Scientist: The target is the Panacea domain-containing protein from Kocuria palustris: MSTPESRSVLDVATYILERAEAPMTQRKLHQLCYLAHAWHLAITSRPLFHEPIMAGPDGVWIPALDEALED

The starting antibody Fv, numbered sequentially along its heavy (H:) and light (L:) chains, is: VH: DVQLVESGGGLVQPGGSRKLSCAASGFTFSDYRMHWVRQAPEMGLEWVAYISDDGSSTYYGDTVKGRFTISRDNPKNTLFLQMTSLRSEDTAMYYCARTRGKYGEPLTPKIYWGQGTSVTVSS VL: NIMLTQSPSSLAVSAGERVTMSCKSTQSSPKAKVRSILLAWYQQKPGQSPKLLIYWISYRDSGVPDRFTGSGSGTDFTLTINSVQPEDLAVYYCHQGARRMTFGGGTKLEIK

Colleague: All structures and effects here are computed predictions, plausible but unverified by measurement.

Scientist: What does L:P30→R + L:K33→R do in CDR-L1?

Colleague: Predicted binding is essentially unchanged. Both arginines form salt bridges with target D11. L:R30 also keeps the proline's contact with target L10 and reaches S6 and S8. These additions bring no clear benefit, so the starting design remains the running best.

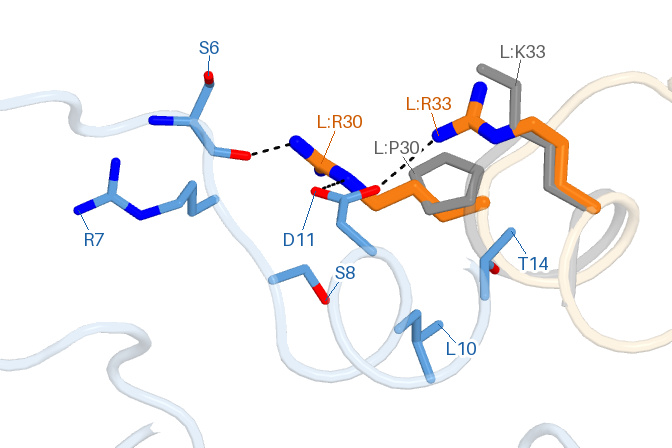
L:P30→R + L:K33→R near target S8, L10 and D11, with old side chains gray, new ones orange and target residues blue. Each close-up shows one of several predicted models, with close polar atoms joined by dashes; the text counts only contacts that most of the models share.

Scientist: And H:Y103→F + L:A98→Y, in the two CDR3 loops?

Colleague: The pair is predicted to be tolerated, though it is not kept. Phenylalanine loses the hydrogen bond to target V60's backbone, but still lies against Q26, R27 and H30, and exchanges D58 for W61. L:Y98 replaces packing against target E70 with a backbone hydrogen bond. The H:Y103 hydroxyl seems dispensable.

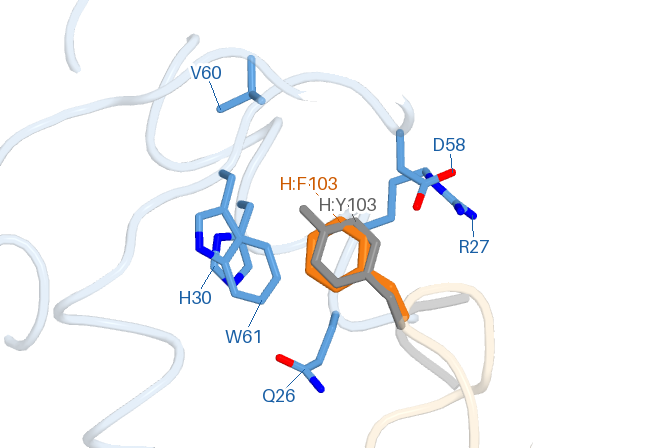
H:Y103→F with target Q26, R27, H30, V60 and W61.

Scientist: What about L:W56→V in CDR-L2?

Colleague: That is a predicted loss. Tryptophan covers target L17, P23 and M24, while valine makes no lasting contact. It is probably too small to span this hydrophobic patch.

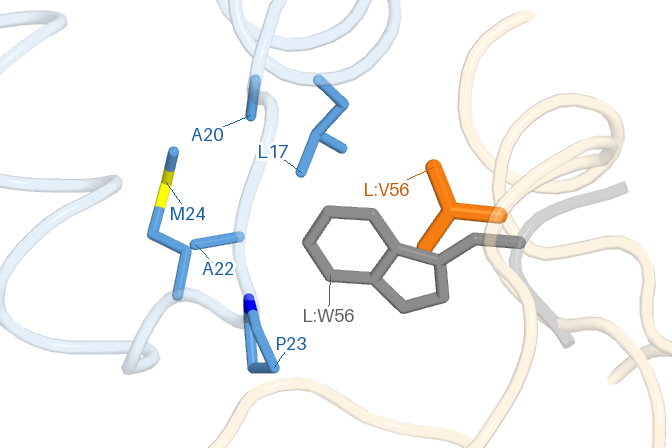
L:W56→V with target L17, P23 and M24.

Scientist: How does L:K31→Y + L:I37→N fare in CDR-L1?

Colleague: It is predicted to impair binding. Tyrosine touches target L10 and A68 but gives up the lysine's salt bridge with D71. Isoleucine rests on the target helix at T14, L17 and E18, whereas polar asparagine retains only L17. Either substitution could be responsible.

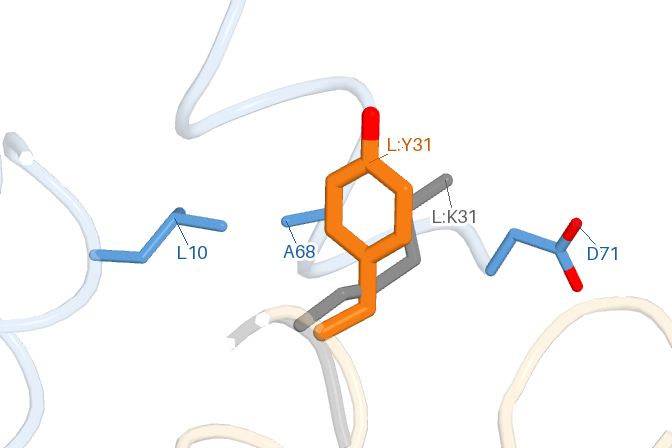
L:K31→Y with target L10, A68 and D71.

Scientist: Suppose CDR-L3 takes L:G97→V + L:R100→Y?

Colleague: The candidate is predicted to destabilize the complex. Neither position has much target contact before or after. However, neighboring L:R99 loses its salt bridge with target E67 and its backbone hydrogen bond with E70, which suggests a disturbed loop.

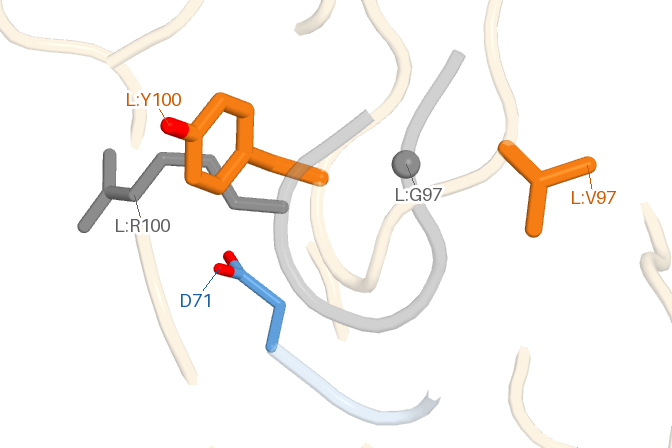
L:G97→V + L:R100→Y near target D71.

Scientist: What happens with H:R100→Y + L:G97→A, one in each CDR3?

Colleague: Binding is predicted to weaken. Tyrosine preserves the hydrogen bond to target L69's backbone, but cannot replace the arginine's salt bridge with E70. L:A97 makes no steady contact, yet L:R99 again loses target E67, so both substitutions may contribute.

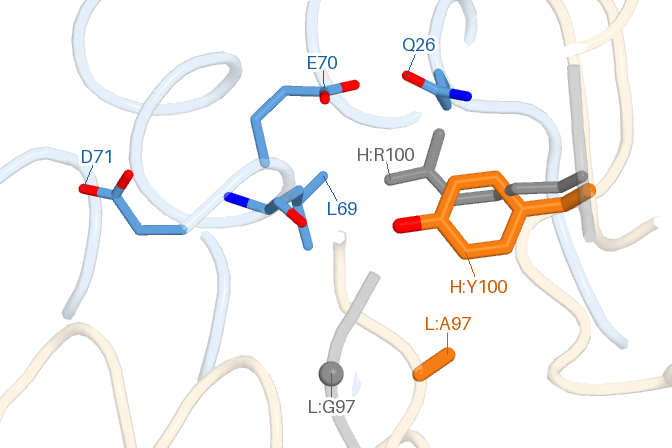
H:R100→Y + L:G97→A with target Q26, L69 and E70.

Scientist: And H:G104→D in CDR-H3, together with L:V34→L in CDR-L1?

Colleague: This is a predicted gain, and it becomes the running best. Aspartate forms a salt bridge with target R27, which glycine only grazes. Leucine keeps valine's contacts with target A13 and L69 and may fill the space between their helices better. The credit cannot be divided between them.

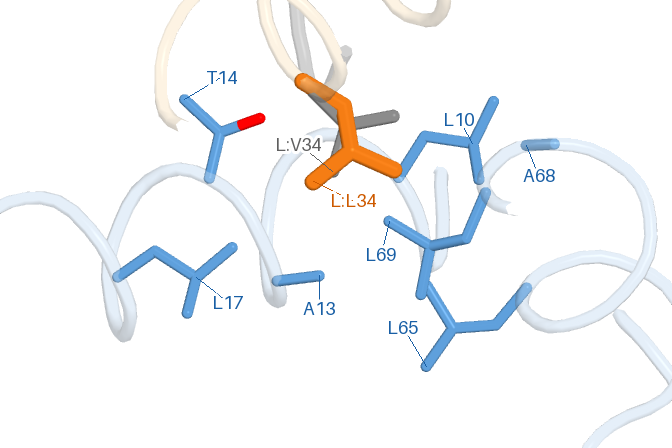
L:V34→L with target L10, A13 and L69.

Scientist: What does H:Y103→K + L:Y59→H do in CDR-H3 and CDR-L2?

Colleague: Little change is predicted, and the running best stands. Lysine gives up the ring's packing but keeps backbone hydrogen bonds with target Q26 and R27, pairs with D58 and touches W61. Histidine largely loses the tyrosine's hold on target A20 and E21. The effects may be small or may cancel.

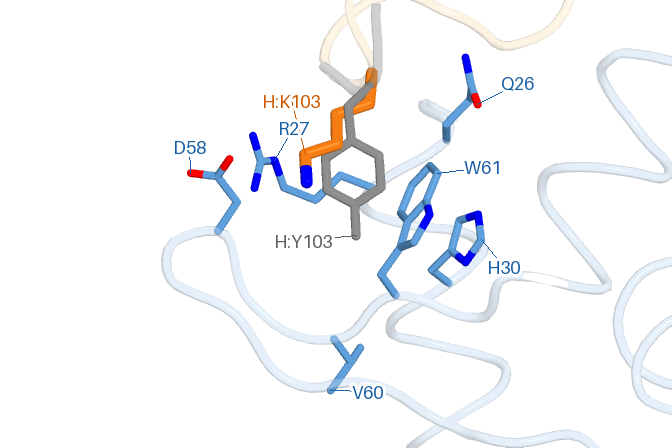
H:Y103→K with target Q26, R27, D58 and W61.

Scientist: How about H:G101→R in CDR-H3?

Colleague: It is predicted to improve binding and joins the running best. Glycine only brushes target Q26, and arginine has no steady contact at all. Its neighbor H:K102, however, now forms a salt bridge with target D66 and rests against E70. The benefit is probably indirect, through loop shape or extra positive charge near an acidic surface.

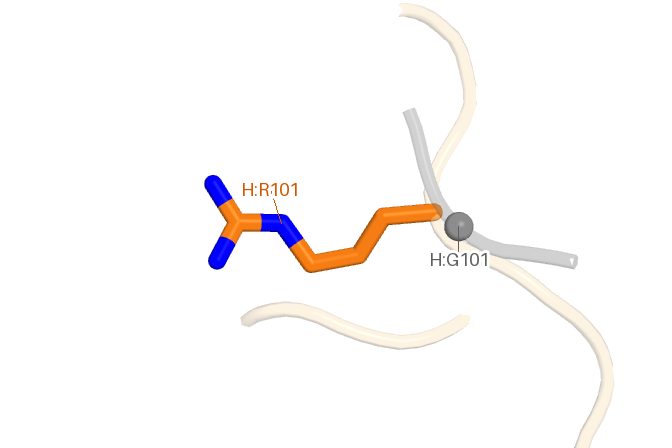
H:G101→R, with no target residue close enough to be drawn.

Scientist: And H:L107→N + L:R99→K, in the CDR3 loops?

Colleague: The predicted loss is large. Asparagine keeps the backbone hydrogen bond with target M24 and contact with Q26, but loses T25 and L29. Lysine holds target E70 but not D71. A polar group probably suits the leucine's hydrophobic site poorly, though the lysine may share the blame.

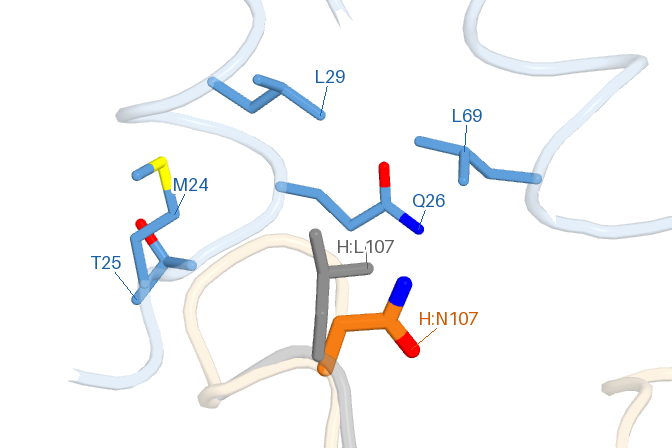
H:L107→N with target M24, T25, Q26 and L29.

Scientist: What of H:Y103→S + L:R100→K, in the same loops?

Colleague: This candidate is predicted to be tolerated but is not carried forward. Serine sheds most of the ring's packing, still touches target W61 and makes a backbone hydrogen bond with R27, while H:D104 loses its salt bridge. Lysine preserves the arginine's pairing with target D71, so charge may suffice there.

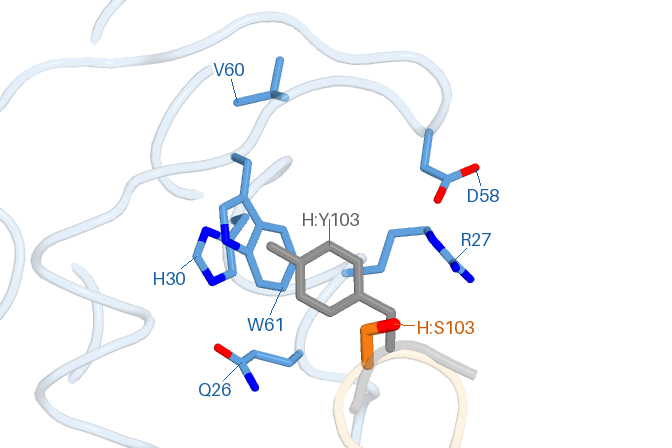
H:Y103→S with target Q26, R27, D58 and W61.

Scientist: What does L:G97→H do in CDR-L3?

Colleague: It is predicted to be damaging. Histidine adds a hydrogen bond to target E70, but H:K102 loses both D66 and E70. Every candidate replacing this glycine so far fares worse, suggesting little room for a side chain.

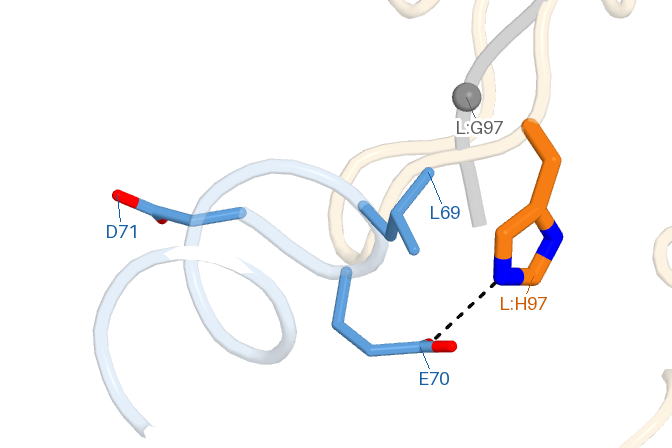
L:G97→H with target L69, E70 and D71.

Scientist: And L:R99→G in that loop?

Colleague: A loss is predicted. The backbone hydrogen bond with target E70 survives, but the arginine's packing against E70 and D71 disappears, as does H:K102's salt bridge with D66. The long side chain seems to support this acidic end of the interface.

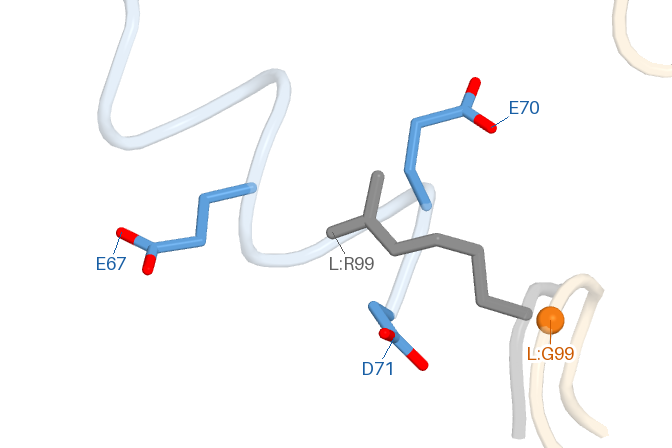
L:R99→G with target E67, E70 and D71.

Scientist: How does L:K31→D fare in CDR-L1?

Colleague: It is predicted to impair binding severely. Lysine lies against target A68 and pairs with D71, whereas aspartate hardly reaches the target. H:R100 also loses its salt bridge with E70. Reversing the charge probably turns attraction to this acidic stretch into repulsion.

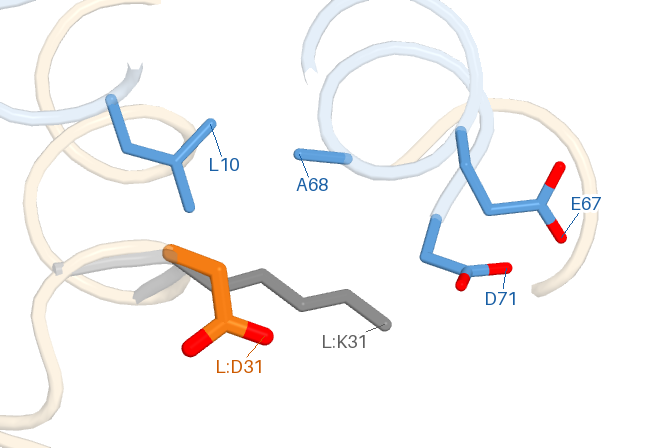
L:K31→D with target E67, A68 and D71.

Scientist: What about L:W56→I in CDR-L2?

Colleague: That is predicted to destabilize the complex. Isoleucine retains target P23 but loses L17, and new contacts elsewhere do not compensate. As with valine, hydrophobicity without the broad ring appears insufficient.

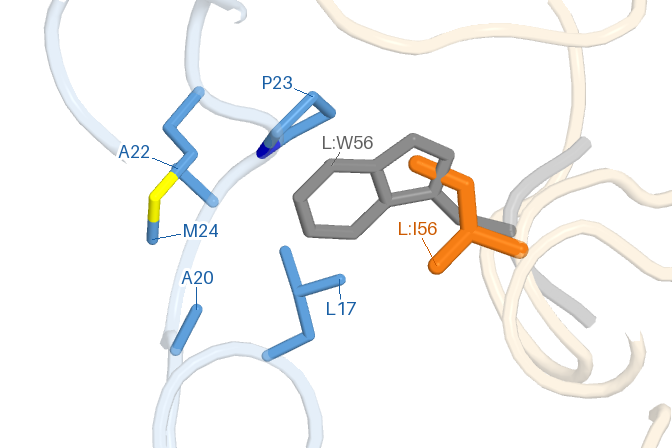
L:W56→I with target L17 and P23.

Scientist: And L:R99→H in CDR-L3?

Colleague: Predicted binding declines. Histidine keeps the contacts with target E70 and adds a hydrogen bond to its backbone, but loses D71, as lysine and glycine do. Arginine's reach may be what counts.

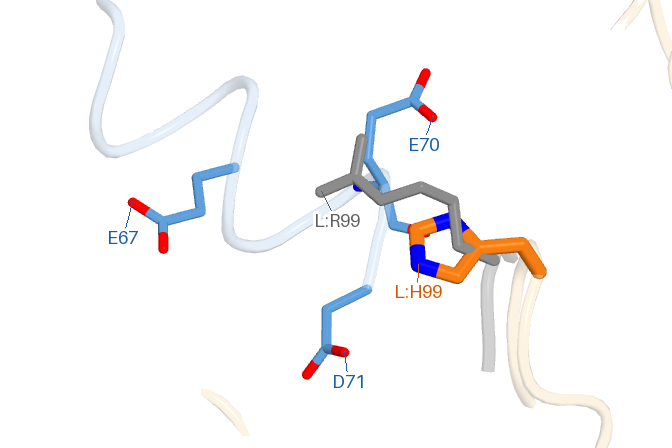
L:R99→H with target E70 and D71.

Scientist: What does H:D104→N do in CDR-H3?

Colleague: It is predicted to be neutral, so aspartate stays, although asparagine loses the salt bridge with target R27. That bridge therefore seems to contribute little. The earlier predicted gain may owe more to L:L34, or simply to replacing the glycine.

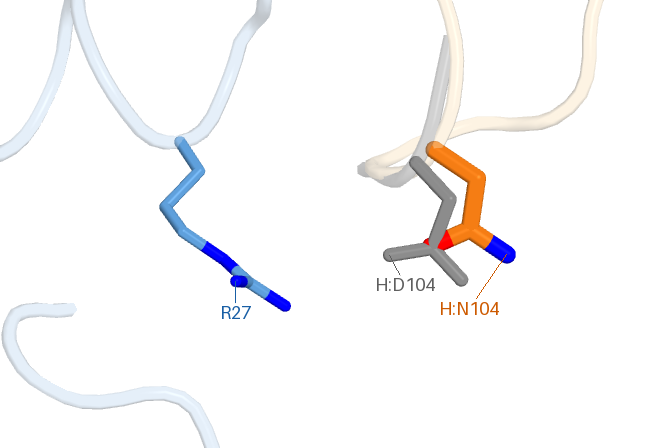
H:D104→N beside target R27.

Scientist: And L:P30→E + L:L34→I in CDR-L1?

Colleague: The pair is predicted to be very damaging. Glutamate keeps target L10 and gains a hydrogen bond to S8, but sits near the like charge of D11. Isoleucine retains target A13 and L69 while trading L10 for L17, and L:K31 loses its salt bridge with D71. Repulsion and altered packing could both matter.

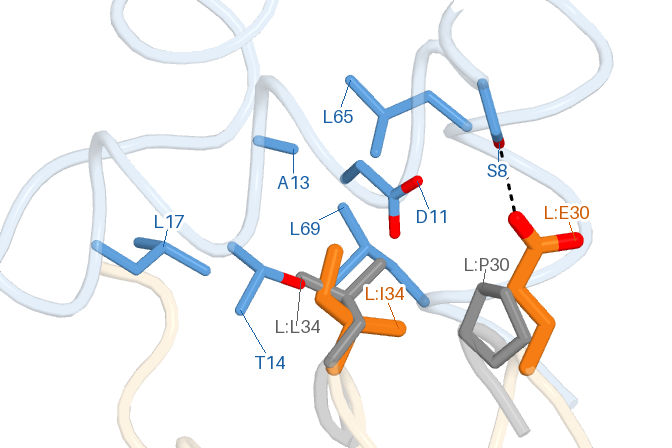
L:P30→E + L:L34→I with target S8, D11, A13, L17 and L69.

Scientist: Which design is best overall?

Colleague: The one carrying H:G101→R + H:G104→D + L:V34→L. It has a confidently modelled interface and a large predicted gain over the start.

Its sequence is: VH: DVQLVESGGGLVQPGGSRKLSCAASGFTFSDYRMHWVRQAPEMGLEWVAYISDDGSSTYYGDTVKGRFTISRDNPKNTLFLQMTSLRSEDTAMYYCARTRRKYDEPLTPKIYWGQGTSVTVSS VL: NIMLTQSPSSLAVSAGERVTMSCKSTQSSPKAKLRSILLAWYQQKPGQSPKLLIYWISYRDSGVPDRFTGSGSGTDFTLTINSVQPEDLAVYYCHQGARRMTFGGGTKLEIK

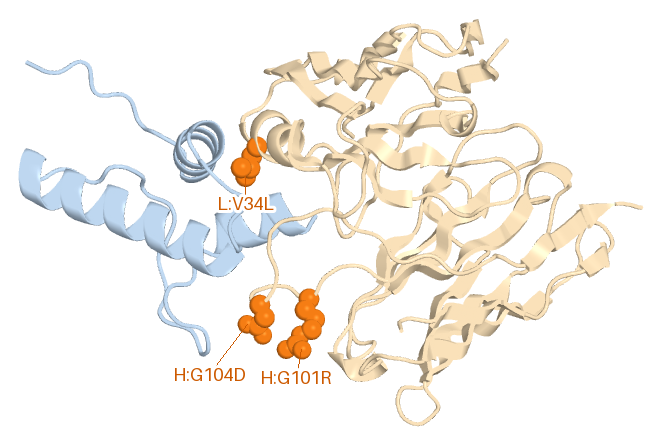
The final complex, with the target pale blue, the binder pale orange and the substituted side chains as orange spheres.

Scientist: So what does this target want from a binder?

Colleague: The predictions favor positive side chains around target D66, E70 and D71: lysines at L:31 and H:102, arginines at H:33, H:100 and L:99, and either at L:100. Arginine at H:101 appears to help indirectly.

They also favor hydrophobic cover, with tryptophan at L:56 over target L17 and P23. Paired substitutions point less firmly to leucine at H:107 against target L29, leucine at L:34 against L10, A13 and L69, and isoleucine at L:37 along T14 to E18. H:103 accepts varied side chains, and H:104 does not need its charge.

The predictions argue against an acid at L:31 and probably L:30, smaller side chains at L:56 or L:99, polar replacements in the hydrophobic sites, and replacing L:G97.